# Fitting a minibinder to a bacterial NTF2 family protein

The starting design was a helical, 77-residue minibinder that laid its first helix across a nuclear transport factor 2 (NTF2) family protein from Corynebacterium bovis.

Target sequence: MPVASNRRLAALIEELVGGTEPLEAIADRQLTPDYRQRVNGRWTARDAVLAHFAQLREAARSVEVTVLDEGTTTRPGDAGAPAPADGTAADTAADATADTTTDTGYAERHIVSVTLANGRRSENEVYIFARLAADGRIRSLEEVILPLTDDADDAADAGTSEDATGR

Starting binder: SEERRERLERLEDALDELALEIFAGADDEELEEIYEDIAEEFSAEEIREYAEENEPLGESLEDLIRIALKAAEEEDD

Predicted starting complex, target first:
Amino acid sequence: MPVASNRRLAALIEELVGGTEPLEAIADRQLTPDYRQRVNGRWTARDAVLAHFAQLREAARSVEVTVLDEGTTTRPGDAGAPAPADGTAADTAADATADTTTDTGYAERHIVSVTLANGRRSENEVYIFARLAADGRIRSLEEVILPLTDDADDAADAGTSEDATGR
Amino acid sequence: SEERRERLERLEDALDELALEIFAGADDEELEEIYEDIAEEFSAEEIREYAEENEPLGESLEDLIRIALKAAEEEDD
Repeated sequence: MPVASNRRLAALIEELVGGTEPLEAIADRQLTPDYRQRVNGRWTARDAVLAHFAQLREAARSVEVTVLDEGTTTRPGDAGAPAPADGTAADTAADATADTTTDTGYAERHIVSVTLANGRRSENEVYIFARLAADGRIRSLEEVILPLTDDADDAADAGTSEDATGR
Repeated sequence: SEERRERLERLEDALDELALEIFAGADDEELEEIYEDIAEEFSAEEIREYAEENEPLGESLEDLIRIALKAAEEEDD
């Protein structure tokens, strides 16, 4: 039996882009209400992120995500900050406002391959650090995206629509 | 009518590629360039006709409105 892989973010992407469940239902199950996503330095709030995935879901014929690396992470200070003391208000703290002191870290490096309805393909390598709430929902993602579609492929296809100004 | 259909299909292809660029993290400057490229190739009327025929929702509609406004501005230049 192979070593179990979390694939947490890969599965989320596949569900958001390639699934049929309503996006709000996925988000309520997988993301916190205060979810935010940072891509290449730009923060986007939960509703805008979902709108972007809705747009991509309409455009995509298929999506495949291949996990290259994954693991738990520890932010500075977490190693010396145990869970709230036993026998205290730990139970009540779970219901307070967003209590990020119990958030955990997860990282995933993966390749997202999208095939559009017109047959064109896109591949991006994504480096992601996630913060997870105690209930396992994702509070934030911070990502850097490296396009893998070569310019040579674009040059070979440059004549497809010769009137395009893209050069 | 076949000529018109072919242009609407090209517009759809451009919008699908825009969706990919948004997903890939295009910043505001990159998105503006893409909007301008589409607005240069397609008129505001063509963009509106696409929206009426396809009834896009949410972010897709907002992108179309933004592109249509740019196309109208270029027609004034």

On that helix, Leu20 rested against the target's Leu56, Val114, Leu116 and Ser122, and Phe23 against the target's Phe53, Leu56 and Val112. Binder residues Glu17 and Asp28 formed salt bridges with the target's Arg120 and Arg42, respectively, while helix 4 reached the target's Gln55.

Every structure and binding verdict here came from prediction rather than measurement. Each mutant was made from the best binder so far, called the parent.

## Mutant 1

The substitutions were aspartate 16 to tryptophan, leucine 31 to methionine and glutamate 59 to threonine. Asp16 had touched the target's Ala59 and Leu116, Leu31 had grazed its Arg42, and Glu59 had leaned on its Ala51 and Gln55.

The predicted effect on binding was severely detrimental. No reliable pose emerged. Tryptophan may have been too bulky, though any of the three could have been responsible.

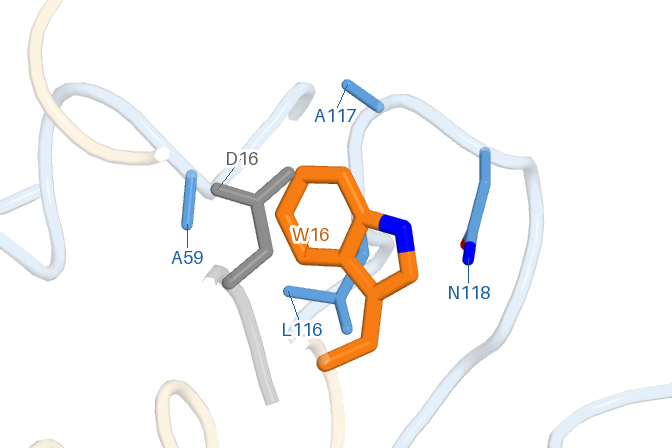
Aspartate 16 (gray) to tryptophan (orange), with the target's Ala59, Leu116 and Asn118 in blue. These views use one predicted model apiece and draw its polar contacts as dashes; the description keeps to bonds found in a majority of the models.

## Mutant 2

This mutant combined glutamate 17 to histidine, alanine 19 to glutamate and aspartate 63 to valine. Glu17 had paired with the target's Arg120, while Ala19 touched its Gln55 and Asp63 hydrogen-bonded to that same glutamine.

What the trio did to predicted binding was reduce it sharply. The binder could not be placed with confidence, perhaps partly because Glu17's charge was gone.

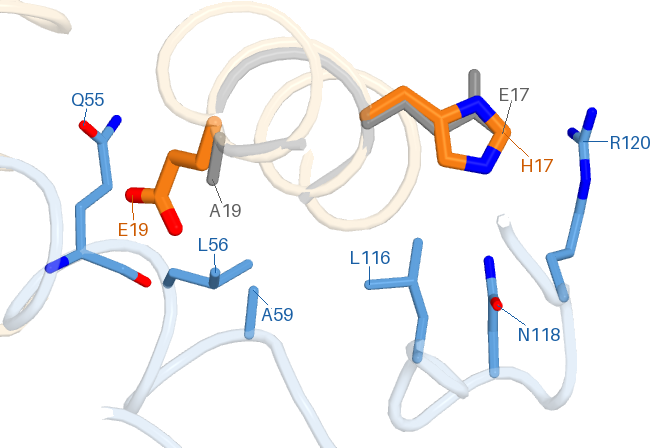
Alanine 19 to glutamate and glutamate 17 to histidine, with the target's Gln55 and Arg120.

## Mutant 3

Next came arginine 10 to tyrosine, leucine 20 to phenylalanine and isoleucine 22 to threonine. Arg10 had no lasting contact, Leu20 occupied the hydrophobic patch around the target's Val114, and Ile22 met its His52.

With these substitutions, recognition of the target was predicted to deteriorate badly. The pose became uncertain. Enlarging one nonpolar side chain while making another smaller and more polar plausibly spoiled the fit.

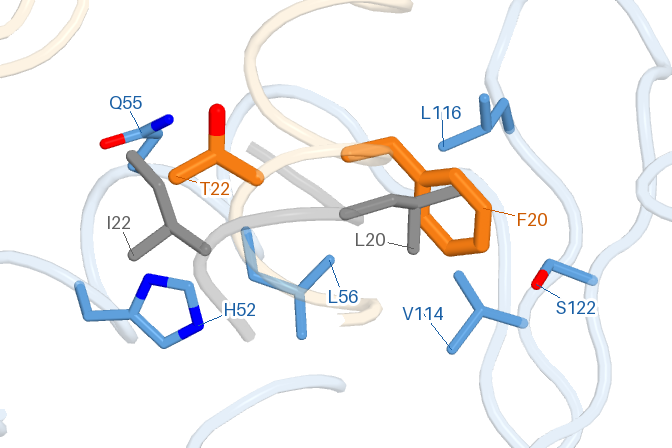
Leucine 20 to phenylalanine and isoleucine 22 to threonine, with the target's His52, Val114 and Leu116.

## Mutant 4

Helix 1 received alanine 19 to leucine and alanine 24 to proline. Ala19 had sat against the target's Gln55, and Ala24 had brushed its Asn40, Asn124 and Ile145.

When it came to this pair, modeled binding got much worse. No convincing complex formed. Proline, lacking a backbone amide hydrogen, could have distorted the helix, or leucine could have crowded the interface.

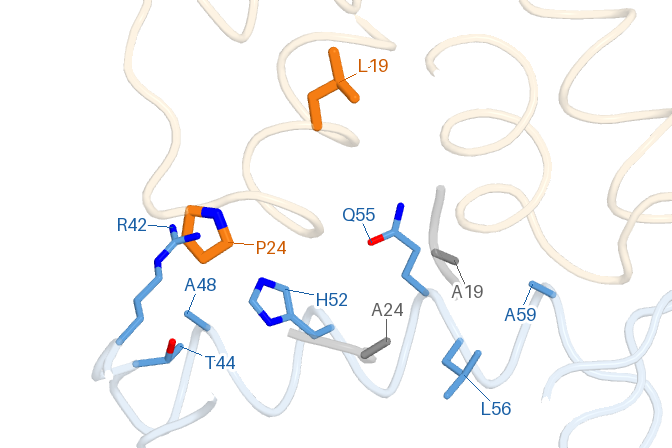
Alanine 24 to proline and alanine 19 to leucine, with the target's Arg42, His52 and Gln55.

## Mutant 5

Alanine 26 to proline came with aspartate 37 to glutamate. Ala26, in the loop after helix 1, had skimmed the target's Arg42; Asp37, in helix 2, had no regular partner on the target.

Modeling suggested that the binder lost much of its affinity. With no dependable pose to inspect, an unfavorably stiffened loop was only a guess.

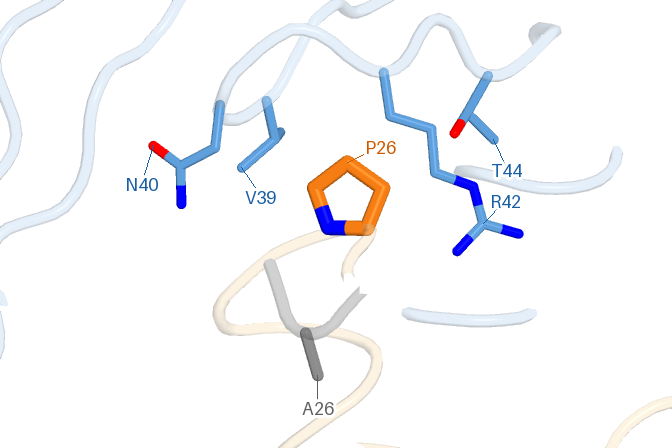
Alanine 26 to proline, with the target's Val39, Asn40 and Arg42.

## Mutant 6

The substitutions were glutamate 17 to glutamine, aspartate 27 to isoleucine and serine 60 to tyrosine. Glu17 had bridged to the target's Arg120, Asp27 had lightly touched its Arg42, and Ser60 had just reached its Gln55 and Glu58.

For this mutant, the computed strength of binding shrank greatly. Its placement was unreliable. Removing two acids near target arginines may have hurt, as may tyrosine's bulk.

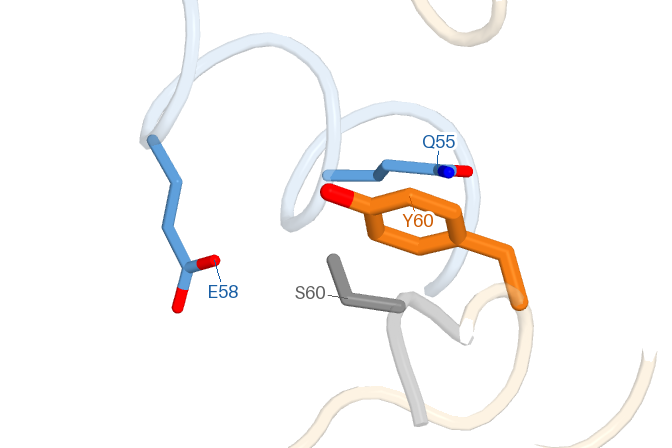
Serine 60 to tyrosine, with the target's Gln55 and Glu58.

## Mutant 7

This mutant paired alanine 24 to asparagine with proline 56 to aspartate. Ala24 had only grazed the target's Asn40, Asn124 and Ile145, and the binder's loop residue Pro56 had no persistent contact.

The predicted effect on binding was favorable, and this became the parent. Asn24 hydrogen-bonded to the target's strand residues Ser122 and Asn124, and Phe23 gained contact with its Val114, although the binder's Asp13, Glu59 and Asp63 lost interactions. An amide can both donate and accept hydrogen bonds, so it suited those polar partners. Asp56 made no lasting contact, leaving Asn24 the likelier, though unproven, contributor.

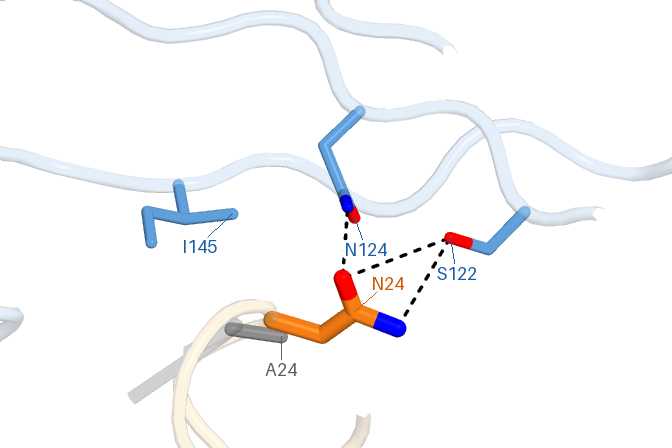
Alanine 24 to asparagine, with the target's Ser122, Asn124 and Ile145.

## Mutant 8

Isoleucine 22 to serine, asparagine 24 to aspartate and glycine 25 to glutamate came together. Ile22 had touched the target's His52, Asn24 had bonded to its Ser122 and Asn124, and Gly25 had brushed its Val39, Asn40 and Ile145.

What this did to modeled binding, relative to the parent, was reduce it drastically. No trustworthy pose remained. Lost packing and two new charges beside a partly nonpolar surface were both plausible causes.

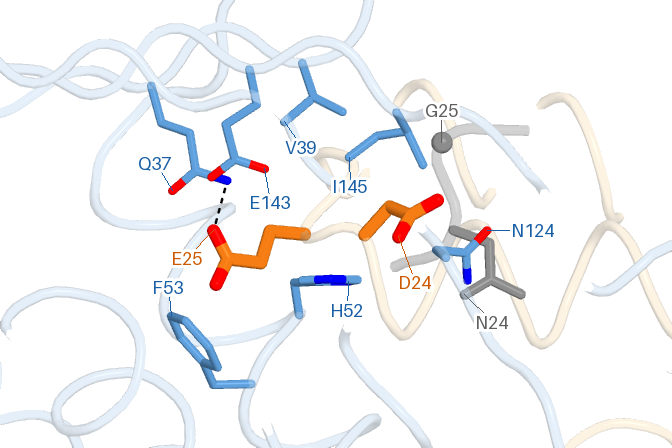
Asparagine 24 to aspartate and glycine 25 to glutamate, with the target's Val39, Asn124, Glu143 and Ile145.

## Mutant 9

Here the substitutions were glutamate 12 to arginine, glutamate 59 to proline and serine 60 to glycine. In the parent, neither glutamate held a steady contact, while Ser60 rested on the target's Ala51.

With all three made, recognition was predicted to improve, and they were carried forward. Pro59 now met the target's Ala51, Gly60 grazed its Gln55, and Arg12 had no stable partner. Proline is often tolerated at the start of a helix and, together with glycine, may have reseated helix 4.

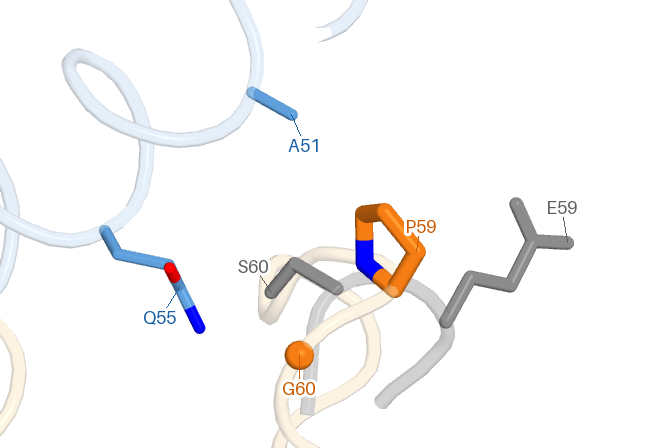
Serine 60 to glycine and glutamate 59 to proline, with the target's Ala51 and Gln55.

## Mutant 10

Leucine 20 to phenylalanine and isoleucine 22 to threonine returned, now by themselves. Leu20 had contacted the target's Val114, Leu116 and Ser122, and Ile22 its His52.

As for predicted binding, it got far worse. Phe20 kept those partners and added the target's Arg120 and Arg121, while Thr22 still touched its His52. The pose shifted: the binder's Asp16 and Gly25 gained hydrogen bonds, but Glu17 left the target's Leu116. The ring may have pushed the helix into a poorer position, or threonine may have packed less well.

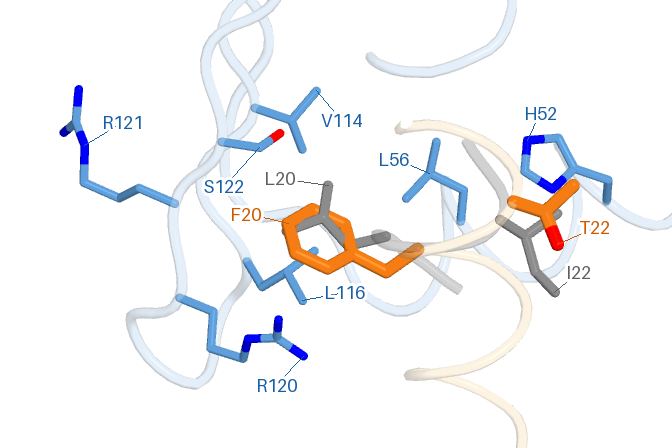
Leucine 20 to phenylalanine and isoleucine 22 to threonine, with the target's His52, Val114 and Arg120.

## Mutant 11

Leucine 8 to phenylalanine, in helix 1, accompanied glutamate 55 to proline, in a loop. Neither old residue had consistently touched the target.

Modeling suggested that the binder gained affinity, and both substitutions were kept. The new residues made no steady contacts either, so the interface offered no explanation.

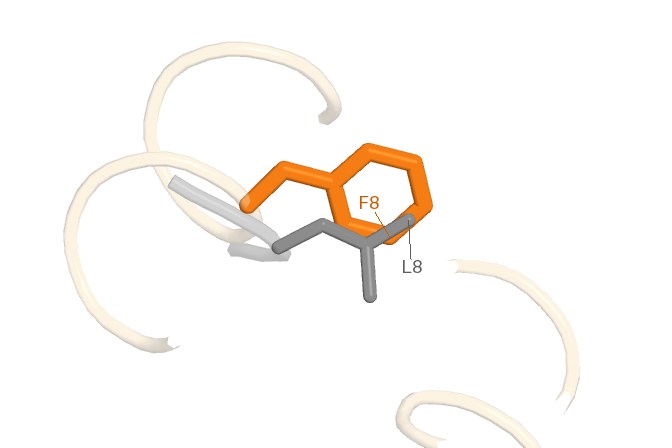
Leucine 8 to phenylalanine, with no target residue close enough to draw.

## Mutant 12

This mutant carried isoleucine 34 to methionine and aspartate 63 to glutamate. Ile34, in helix 2, had no lasting target contact; Asp63, in helix 4, had skimmed the target's Ala51 and Gln55.

The computed strength of binding grew, making this the new parent. Met34 stayed off the interface and Glu63 merely brushed the target's Gln55, too little to account for the gain.

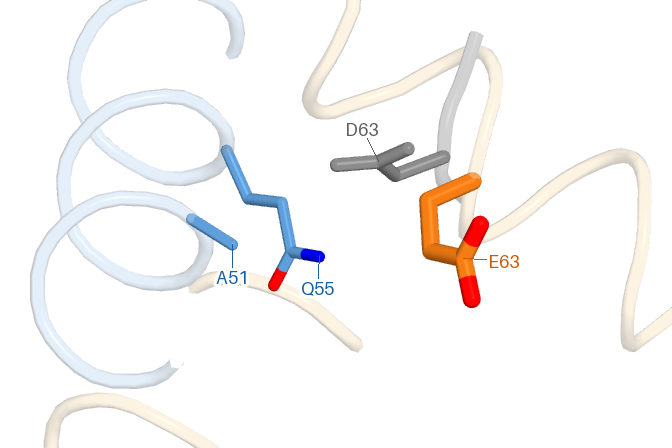
Aspartate 63 to glutamate, with the target's Ala51 and Gln55.

## Mutant 13

Alanine 14 to glycine and glutamate 30 to lysine altered helices 1 and 2, at positions without regular target contacts.

The predicted effect on binding was strongly detrimental. Neither replacement engaged the target, so contacts did not explain it. Flexible glycine may have destabilized the main binding helix, or the charge reversal may have mattered.

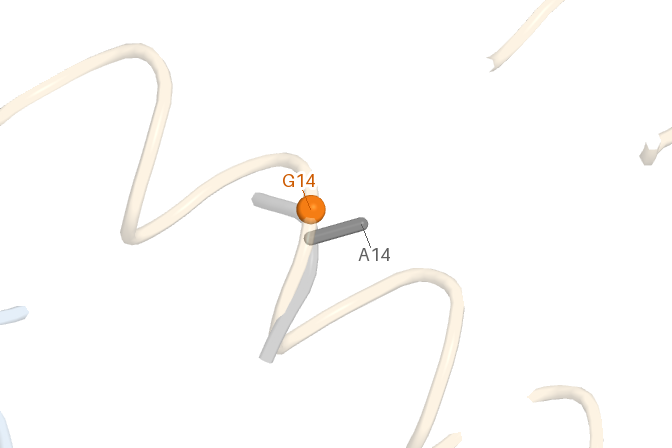
Alanine 14 to glycine, with no target residue near enough to show.

## Mutant 14

Glutamate 17 to serine was joined by alanine 19 to leucine. Glu17 had formed the salt bridge to the target's Arg120, and Ala19 had nestled against its Gln55.

What the pair did to expected binding was cut it steeply. Ser17 hydrogen-bonded to the target's Arg120 and Leu19 still touched its Gln55, but the parent's hydrogen bonds from Arg12, Gly60 and Leu61 to the target's Glu58 disappeared. A neutral hydroxyl may have been a poor substitute for a charge, and leucine may have wedged the surfaces apart.

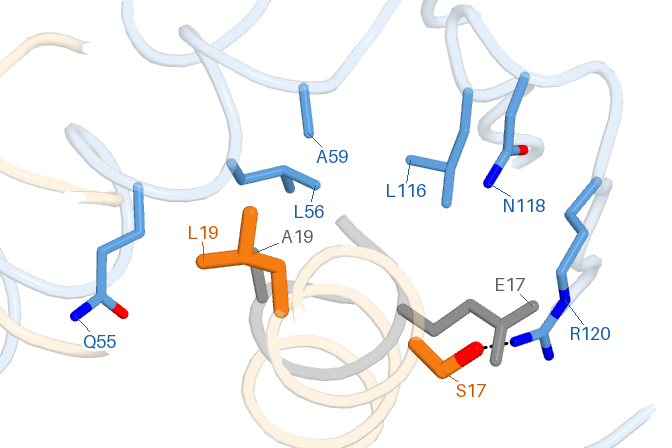
Alanine 19 to leucine and glutamate 17 to serine, with the target's Gln55 and Arg120.

## Mutant 15

The substitutions were phenylalanine 23 to tyrosine and glycine 60 to isoleucine. Phe23 had lain among the target's Phe53, Leu56, Val112 and Val114, and Gly60's backbone had hydrogen-bonded to its Glu58.

With both made, recognition was predicted to deteriorate greatly. Tyr23 lost the target's Val114, and Ile60 touched its Gln55 instead of bonding to its Glu58. The binder's Leu61 and Leu64 lost their contacts too. A hydroxyl in a nonpolar site, extra bulk under helix 4, or both could have been responsible.

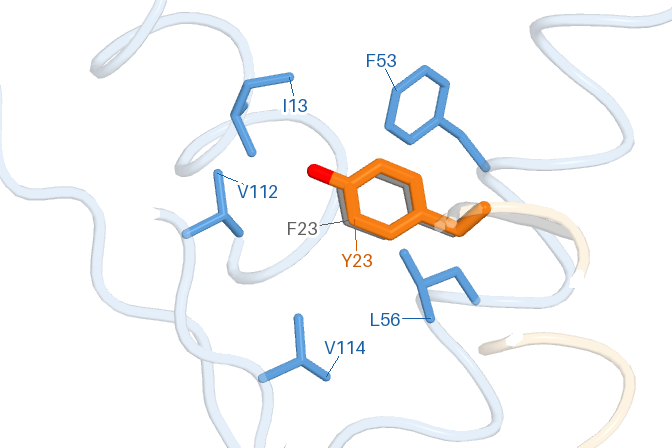
Phenylalanine 23 to tyrosine, with the target's Phe53, Leu56, Val112 and Val114.

## The resulting design

Mutant 12 was the overall best, predicted to bind far better than the start. It had accumulated Phe8, Arg12, Asn24, Met34, Pro55, Asp56, Pro59, Gly60 and Glu63, and its interface was modeled with confidence.

Final binder: SEERRERFERLRDALDELALEIFNGADDEELEEMYEDIAEEFSAEEIREYAEENPDLGPGLEELIRIALKAAEEEDD

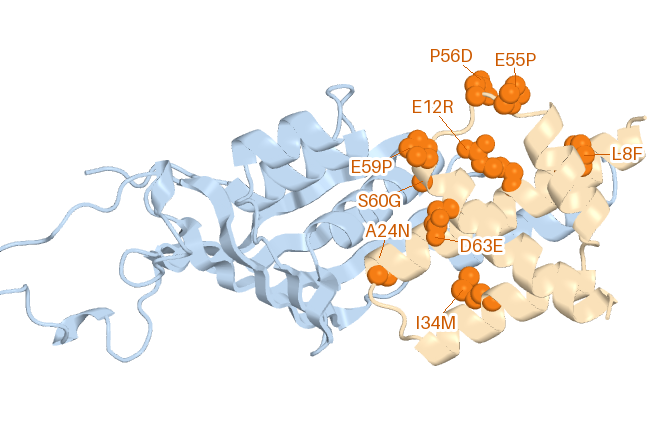
The final complex, with the target pale blue, the binder pale orange and side chains that differ from the start as orange spheres.

## What this target wants

The predictions favored a helix with a snug nonpolar center: Leu20 and Phe23 on the patch around the target's Val114, Ile22 on its His52, and a small Ala19 against its Gln55. On the flanks, they favored an acid at binder position 17 for the target's Arg120 and a neutral amide at 24 for its Ser122 and Asn124, with Asp16 resting on its Ala59 and Leu116.

Backbone hydrogen bonds completed the modeled interface, from the binder's Gly25 and Ala26 to the target's Arg42, and from Gly60 and Leu61 to the target's Glu58, whose own backbone bonded to the binder's Arg12.

The predictions disfavored mutants with extra bulk at binder positions 16, 19, 20 or 60, hydroxyls at 22 or 23, acids at 24 and 25, no acid at 17, glycine at 14, or proline at 24 or 26. Because substitutions always came in groups, each of these preferences remains an inference.